Antibody mutations against uroporphyrin-III C-methyltransferase

The target, uroporphyrin-III C-methyltransferase from Alphaproteobacteria: MAKQFDIDIARVHDEASDTDRTRLLVDRIWPRGIPKADLGHDDWIKDIAPTTELRKWFDHDPDKWREFRNRYLQELADNTDAVDRCLAWCRAGPVTLLFAAKDRDHNQAVVLRDYLKQRLKGSKS

The starting antibody Fv: VH: QVQLVQSGAEVKKPGSSVKVSCKASGYNFNAYLMHWVRQAPGQGLEWMGWIIIGFGKTQYNEKFKGRVTITADKSTSTAYMELSSLRSEDTAVYYCARLAQDSSYWGQGTTVTVSS VL: DIQMTQSPSSLSASVGDRVTITCKASQNINNYLAWYQQKPGKAPKSLISSTSIRESGVPSRFSGSGSGTDFTLTISSLQPEDFATYFCQQLLRPPITFGQGTKVEIK

Predicted structure:
Amino acid sequence: MAKQFDIDIARVHDEASDTDRTRLLVDRIWPRGIPKADLGHDDWIKDIAPTTELRKWFDHDPDKWREFRNRYLQELADNTDAVDRCLAWCRAGPVTLLFAAKDRDHNQAVVLRDYLKQRLKGSKS
Amino acid sequence: QVQLVQSGAEVKKPGSSVKVSCKASGYNFNAYLMHWVRQAPGQGLEWMGWIIIGFGKTQYNEKFKGRVTITADKSTSTAYMELSSLRSEDTAVYYCARLAQDSSYWGQGTTVTVSS
Amino acid sequence: DIQMTQSPSSLSASVGDRVTITCKASQNINNYLAWYQQKPGKAPKSLISSTSIRESGVPSRFSGSGSGTDFTLTISSLQPEDFATYFCQQLLRPPITFGQGTKVEIK
Repeated sequence: MAKQFDIDIARVHDEASDTDRTRLLVDRIWPRGIPKADLGHDDWIKDIAPTTELRKWFDHDPDKWREFRNRYLQELADNTDAVDRCLAWCRAGPVTLLFAAKDRDHNQAVVLRDYLKQRLKGSKS
Repeated sequence: QVQLVQSGAEVKKPGSSVKVSCKASGYNFNAYLMHWVRQAPGQGLEWMGWIIIGFGKTQYNEKFKGRVTITADKSTSTAYMELSSLRSEDTAVYYCARLAQDSSYWGQGTTVTVSS
Repeated sequence: DIQMTQSPSSLSASVGDRVTITCKASQNINNYLAWYQQKPGKAPKSLISSTSIRESGVPSRFSGSGSGTDFTLTISSLQPEDFATYFCQQLLRPPITFGQGTKVEIK
């Protein structure tokens, strides 16, 4: 049974709990108040983040969550280069997707984690 | 089907360089890493490094002290490994390999012989 | 660095025998362990990924088990085509490392 790919998410302010994990920043804008030398990220994949238009429309509104998820999934389906970069990292070892949003349940990393897991299951053959 | 096809065998003098190619087909080249692994005669497998194709980032085994350079050309789906300042102990079969948690595929190998 | 140690270095067995090869990692590698088969003059062939997942086309007599630091490859009924050297390999983090190999010979 197939837990072949280990992908989790964490807020950029959370302490790193496992030094063997690849840390990918998935925000379009660098997080406020964190020097770049201090984040400990292996890659900043800003192009994987929602478009500025989608992010501003969502405006952290939980009532818009289902529509945000649907629109972001559509953006990911069309975003071959950034998705391929994320998939390559996931295939190299365990990954943590880093996000800055305060809402841990309604942010792009939640959607991206689920999307990458489905892509990795579907690409086995 | 996944296929990795490497360039032909090479005979080199000490102090020279060798560049081995690895042409990939049958999968999304940009969504994987390419590894390089060598095997000296009668010996085990030794990892040389990798390249993350979509990003171009590399990591190398420190044993080679900066003598290894791994590159890729996305337009031709081809990865390259160059080993410089060759020594007789670099005589080996050199493999490219797509190593991933869910599956692994290997090129046929390229024999590099270093002799005076 | 994560060292991978195989046991035994070689073994002799008859067709039909159950063969067991072990691989020990110097650090916890969770399930990031693969097994390969290599015949003389050929590239390695992938048998098992993620400790226990059989690659496409690999006969069911091959199975992998273990976790953390202790891993096992089992061939339930050895066939003539199974004469080869077998390697384990960790894929948790660089440098990627391999076991030294186990040569399986026909008795």

The site centers on the target's helical stretch from D84 to A92, with loop residues Q4 to D6, D20, D42, D43, G93 and P94 around it. Numbering is sequential along each chain, and antibody residues are marked heavy or light. All structures and outcomes are computed, and none has been checked by experiment. Each step mutates the parent, the best design so far.

What follows from combining heavy Y32→I with light Y32→W, S49→A and L91→D? The heavy tyrosine rests on target R91 and the light one on target G93 and P94, while the serine and leucine graze target Q4 and A92, respectively. The modelled interface deteriorates sharply, and the parent stays. No reliable pose emerges, so the contacts cannot identify a culprit.

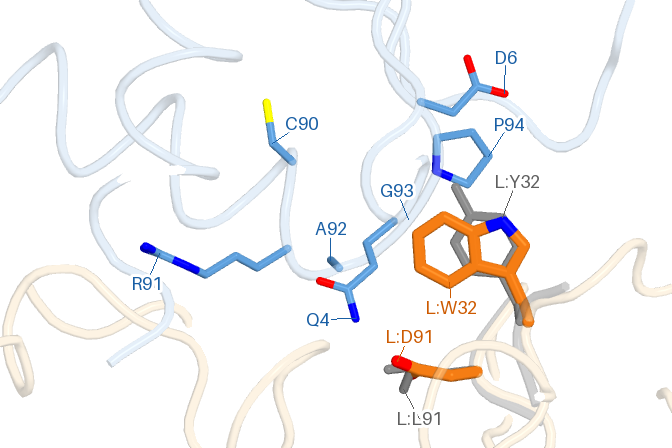
Light Y32→W and L91→D are overlaid on the parent's pose near target A92, G93 and P94, with old side chains gray, new ones orange and target residues blue. In every panel, a dashed line is a polar contact in that particular model; only those that persist from model to model count as bonds in the text.

How do heavy A31→S and F55→Y fare? The alanine touches target D84 and L87, and its backbone hydrogen-bonds to target R91. The phenylalanine lies against target D43 and R85. Predicted affinity is higher, and both mutations carry forward. Each keeps its contacts and adds a hydrogen bond, the serine to target R91 and the tyrosine to target R85. Either new hydroxyl could explain the gain.

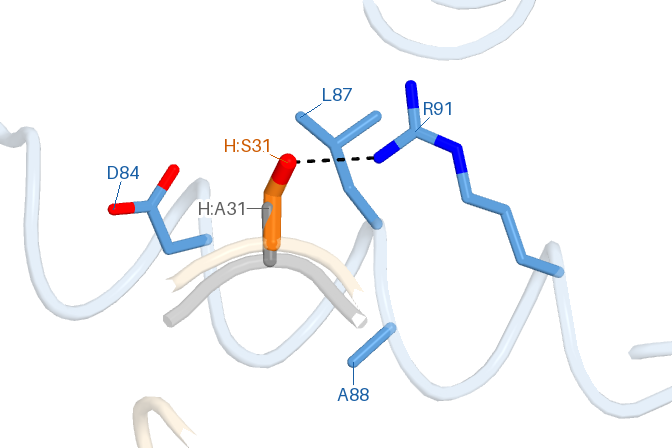
Heavy A31→S is shown with target D84, L87, A88 and R91.

What about heavy N28→D and K57→R, where the asparagine hydrogen-bonds to target D84 and the lysine skims target D42 and W89? Predicted affinity is lower, so neither is kept. The arginine forms a salt bridge with target D43 and bonds to the backbone of target D42, but the aspartate puts negative charge beside target D84. That repulsion probably outweighs the new bonds.

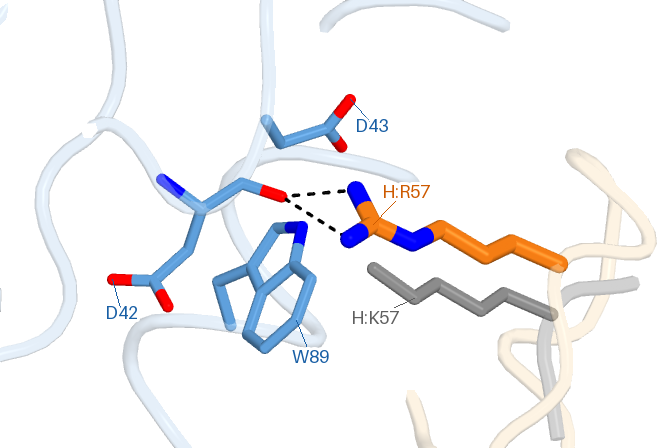
Heavy K57→R appears beside target D42, D43 and W89.

What happens when heavy N30→T and light L92→R accompany the reversions heavy S31→A and Y55→F? The asparagine touches target D84, the leucine meets target D20 and P94, and the serine and tyrosine bond to target R91 and R85. Predicted affinity is about the same, and the parent stands. The threonine hydrogen-bonds to target D84 and the arginine to the backbone of target D20, perhaps offsetting the lost hydroxyl bonds.

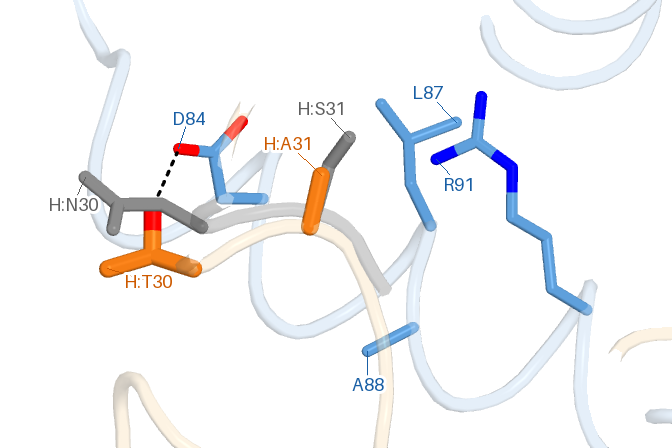
Heavy S31→A and N30→T are drawn with target D84, L87 and R91.

Where do heavy N28→D and D102→N lead alongside light L92→W and R93→S? Heavy N28 bonds to target D84, heavy D102 leans on target F5, and both light residues reach target D20, the leucine also covering target P94. Predicted affinity is far lower, and the set is discarded. Repulsion from target D84 may again contribute, but there is no dependable pose to confirm it.

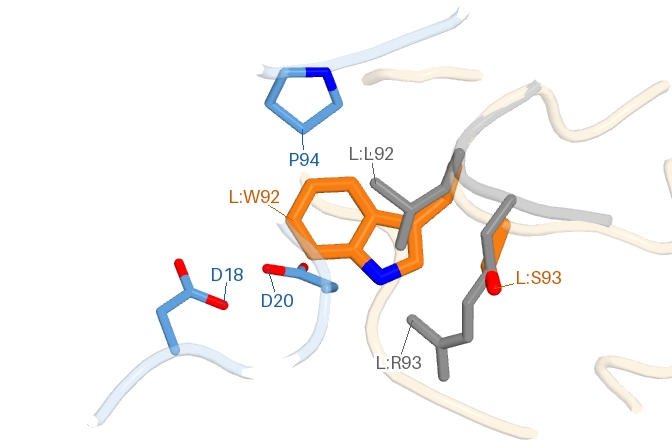
Light L92→W and R93→S are overlaid on the parent's pose near target D18, D20 and P94.

What does heavy A100→S do alone, given that the alanine only brushes target R91? The modelled interface improves, and the serine joins the parent. Its own contact with target F5 and R91 is faint. However, neighboring heavy Q101 trades contacts with target C90 and G93 for hydrogen bonds with target Q4, and heavy L33 reaches target R91. The benefit may be indirect, through the way the CDR-H3 loop sits.

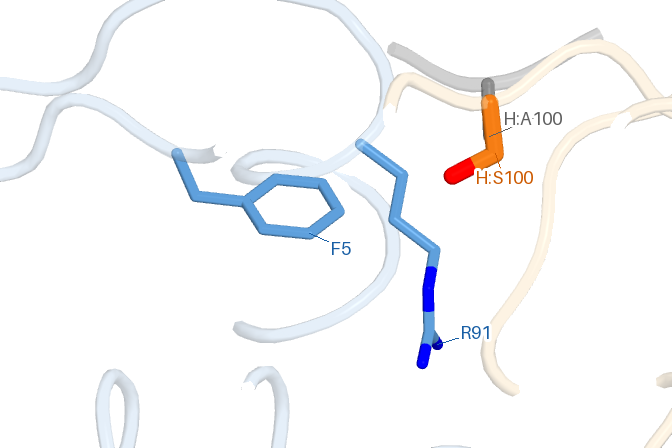
Heavy A100→S is shown with target F5 and R91.

How does the design respond to heavy N30→W and light Y32→F? The asparagine sits against target D84, while the tyrosine touches target G93 and P94 and now bonds to the backbone of target D6. The modelled interface deteriorates greatly, leaving the parent in place. The tryptophan still meets target D84, but the phenylalanine retains only target P94. The missing hydroxyl and the tryptophan's bulk are both possible causes.

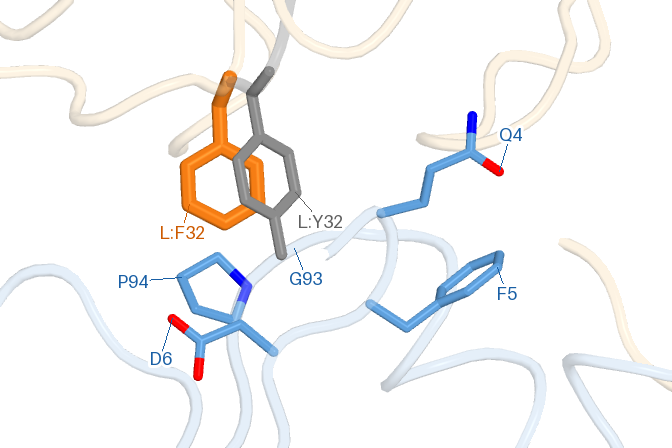
Light Y32→F appears with target D6, G93 and P94.

What comes of heavy S31→W with light I53→S? The serine nestles against target D84 and L87 and bonds to target A88 and R91, and the isoleucine touches target Q4. Predicted affinity is much lower, and the pair is dropped. No trustworthy pose results, though tryptophan plausibly cannot fit where the heavy backbone runs so close to the helix.

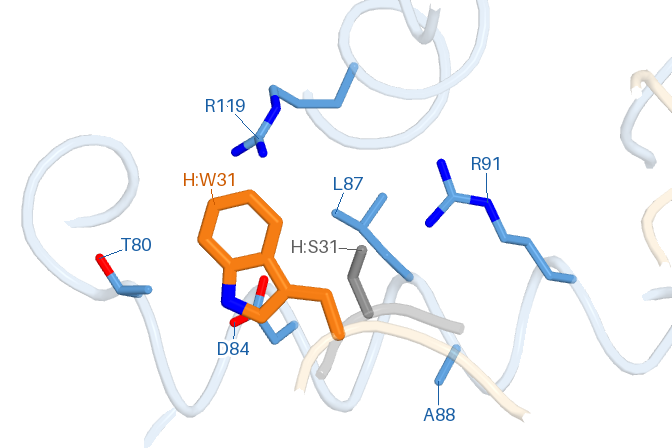
Heavy S31→W is overlaid on the parent's pose among target D84, L87, A88 and R91.

What is the effect of heavy Y55→E and R98→L, when the tyrosine spans target D43, R85 and W89 and the arginine just reaches target S125? The modelled interface deteriorates, so the parent remains. The glutamate makes a salt bridge with target R85 but gives up the ring's other contacts, the leucine finds no lasting partner, and the pose shifts. A charge pair may be a poor substitute for a broad aromatic surface, although losing the arginine could also matter.

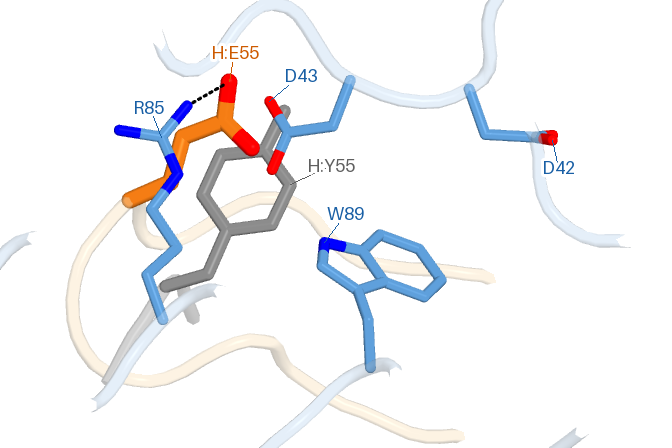
Heavy Y55→E is drawn with target D43, R85 and W89.

How do heavy L33→F and light L91→N compare with the parent? The heavy leucine lies on target A88, R91 and A92, and the light one grazes target A92. Predicted affinity is higher, making this the new parent. The phenylalanine covers target A88, W89 and A92, while the asparagine stays marginal. Heavy Q101 also gains bonds to the backbone of target R91 and A92. Aromatic contact with target W89 is a plausible cause, though this step does not separate the mutations.

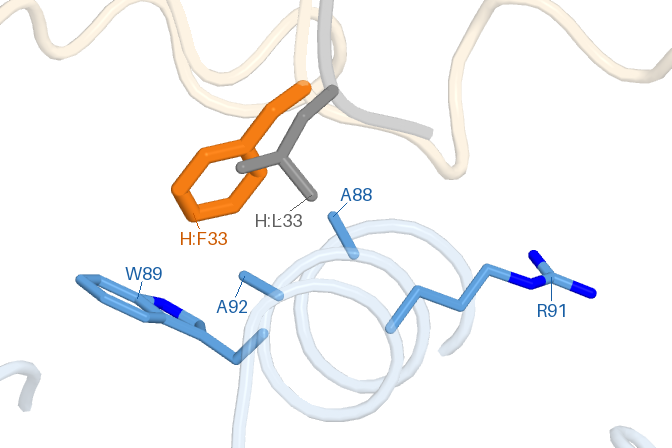
Heavy L33→F is shown with target A88, W89, R91 and A92.

What if heavy S31→D and F33→I come with light I53→W and R93→V? The heavy residues lie along the target helix from D84 to A92, light I53 touches target A2 and Q4, and light R93 forms a salt bridge with target D20. The modelled interface deteriorates severely, and nothing is kept. With no credible pose, the cause is uncertain. An acid near target D84 and removal of the salt bridge are reasonable suspects.

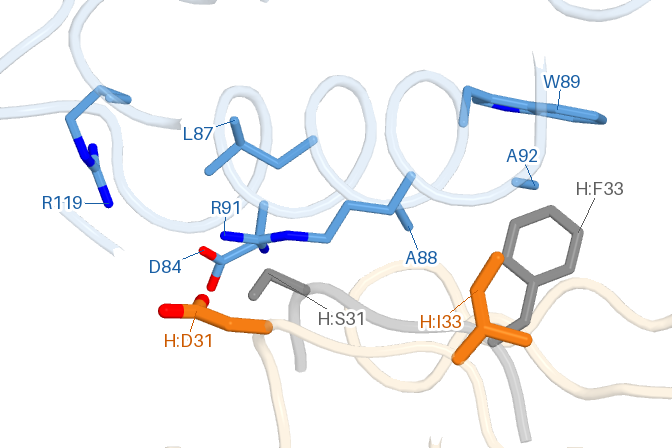
Heavy S31→D and F33→I are overlaid on the parent's pose near target D84, W89 and R91.

What results from heavy F33→L and light I53→D, replacing the ring on target A88, W89 and A92 and the isoleucine on target A2 and Q4? Predicted affinity is lower, and the parent holds. The leucine falls short of target W89, and the aspartate makes no consistent contact. This fits a preference for a ring at heavy 33, though either loss could be responsible.

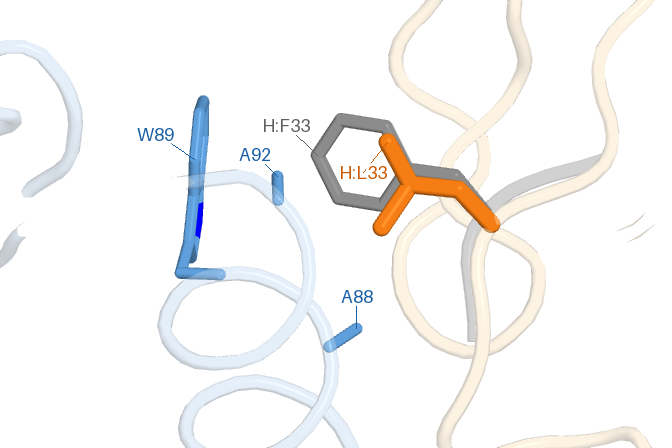
Heavy F33→L appears with target A88, W89 and A92.

How do heavy I52→A, I53→P, Y55→F and S103→G work out together? Heavy I52 touches target W89, and heavy Y55 bonds to target D43 and leans on target R85. The other two have no regular target partner. The modelled interface improves, and all four carry forward. The phenylalanine now rests on target R85 and W89, and heavy W50 and K57 also reach that tryptophan, while the alanine, proline and glycine make no persistent contact. Trimming heavy 52 may let its neighbors close in. Heavy Y55→F earlier belonged to a neutral step, so its value may depend on context.

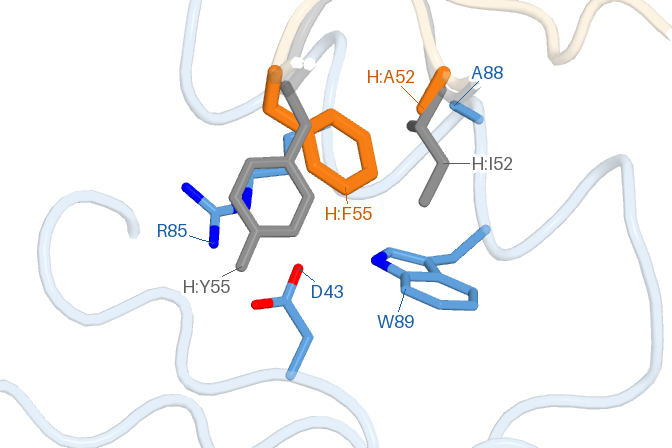
Heavy Y55→F and I52→A are drawn with target D43, R85 and W89.

What changes with heavy K57→R and light Y32→L? The lysine lies against target W89, and the tyrosine bonds to target D6 and touches target P94. Predicted affinity is essentially unchanged, so the parent is retained. The arginine keeps target W89, bonds to the backbone of target D42 and pairs with target D43, but approaches the positive target R85. The leucine keeps only target P94. Gains and losses may cancel, which suggests that the missing hydroxyl alone need not explain the large drop in the step with light Y32→F.

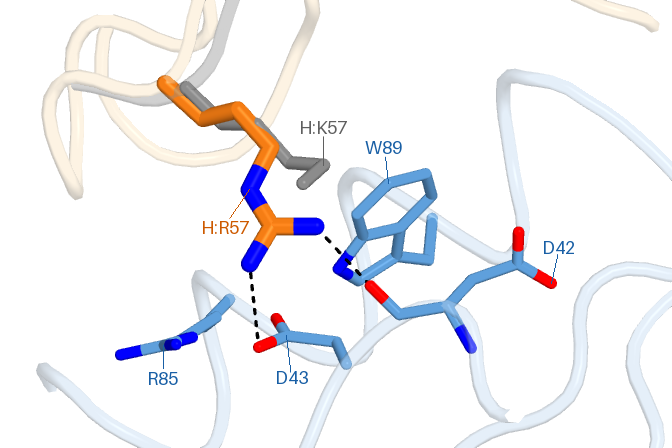
Heavy K57→R is shown with target D42, D43, R85 and W89.

The best design overall: VH: QVQLVQSGAEVKKPGSSVKVSCKASGYNFNSYFMHWVRQAPGQGLEWMGWIAPGFGKTQYNEKFKGRVTITADKSTSTAYMELSSLRSEDTAVYYCARLSQDGSYWGQGTTVTVSS VL: DIQMTQSPSSLSASVGDRVTITCKASQNINNYLAWYQQKPGKAPKSLISSTSIRESGVPSRFSGSGSGTDFTLTISSLQPEDFATYFCQQNLRPPITFGQGTKVEIK

It carries heavy A31→S, L33→F, I52→A, I53→P, A100→S and S103→G, plus light L91→N. Its interface is modelled with confidence, and its predicted affinity is far higher than at the start.

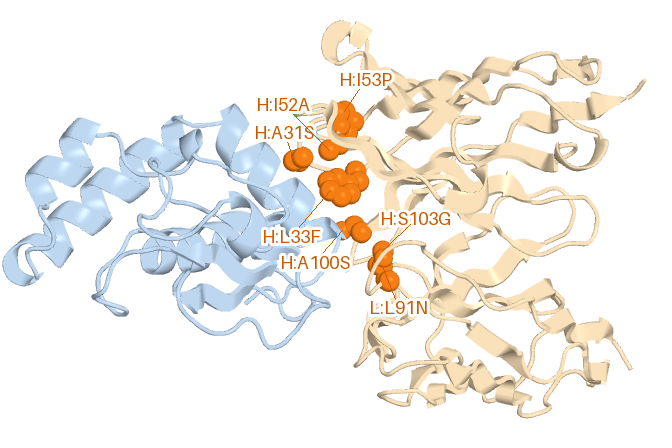
The whole final complex shows the target in pale blue and the antibody in pale orange, with side chains that differ from the start as orange spheres.

The predictions favor a heavy chain that follows the target helix closely. That means a neutral hydrogen-bonding residue at heavy 28 for target D84, a small serine at heavy 31 for target R91, and aromatic rings at heavy 33, 50 and 55 around target W89, apparently helped by a small residue at heavy 52. They also favor serine at heavy 100, beside the heavy Q101 that bonds to the target backbone. At the edges, the best design keeps light Y32 on target D6 and P94, light I53 on target Q4, and light R93 paired with target D20. The features to avoid, all inferred from combined mutations, are acids at heavy 28, 31 or 55 or light 53, tryptophan at heavy 30 or 31, and a smaller side chain at heavy 33.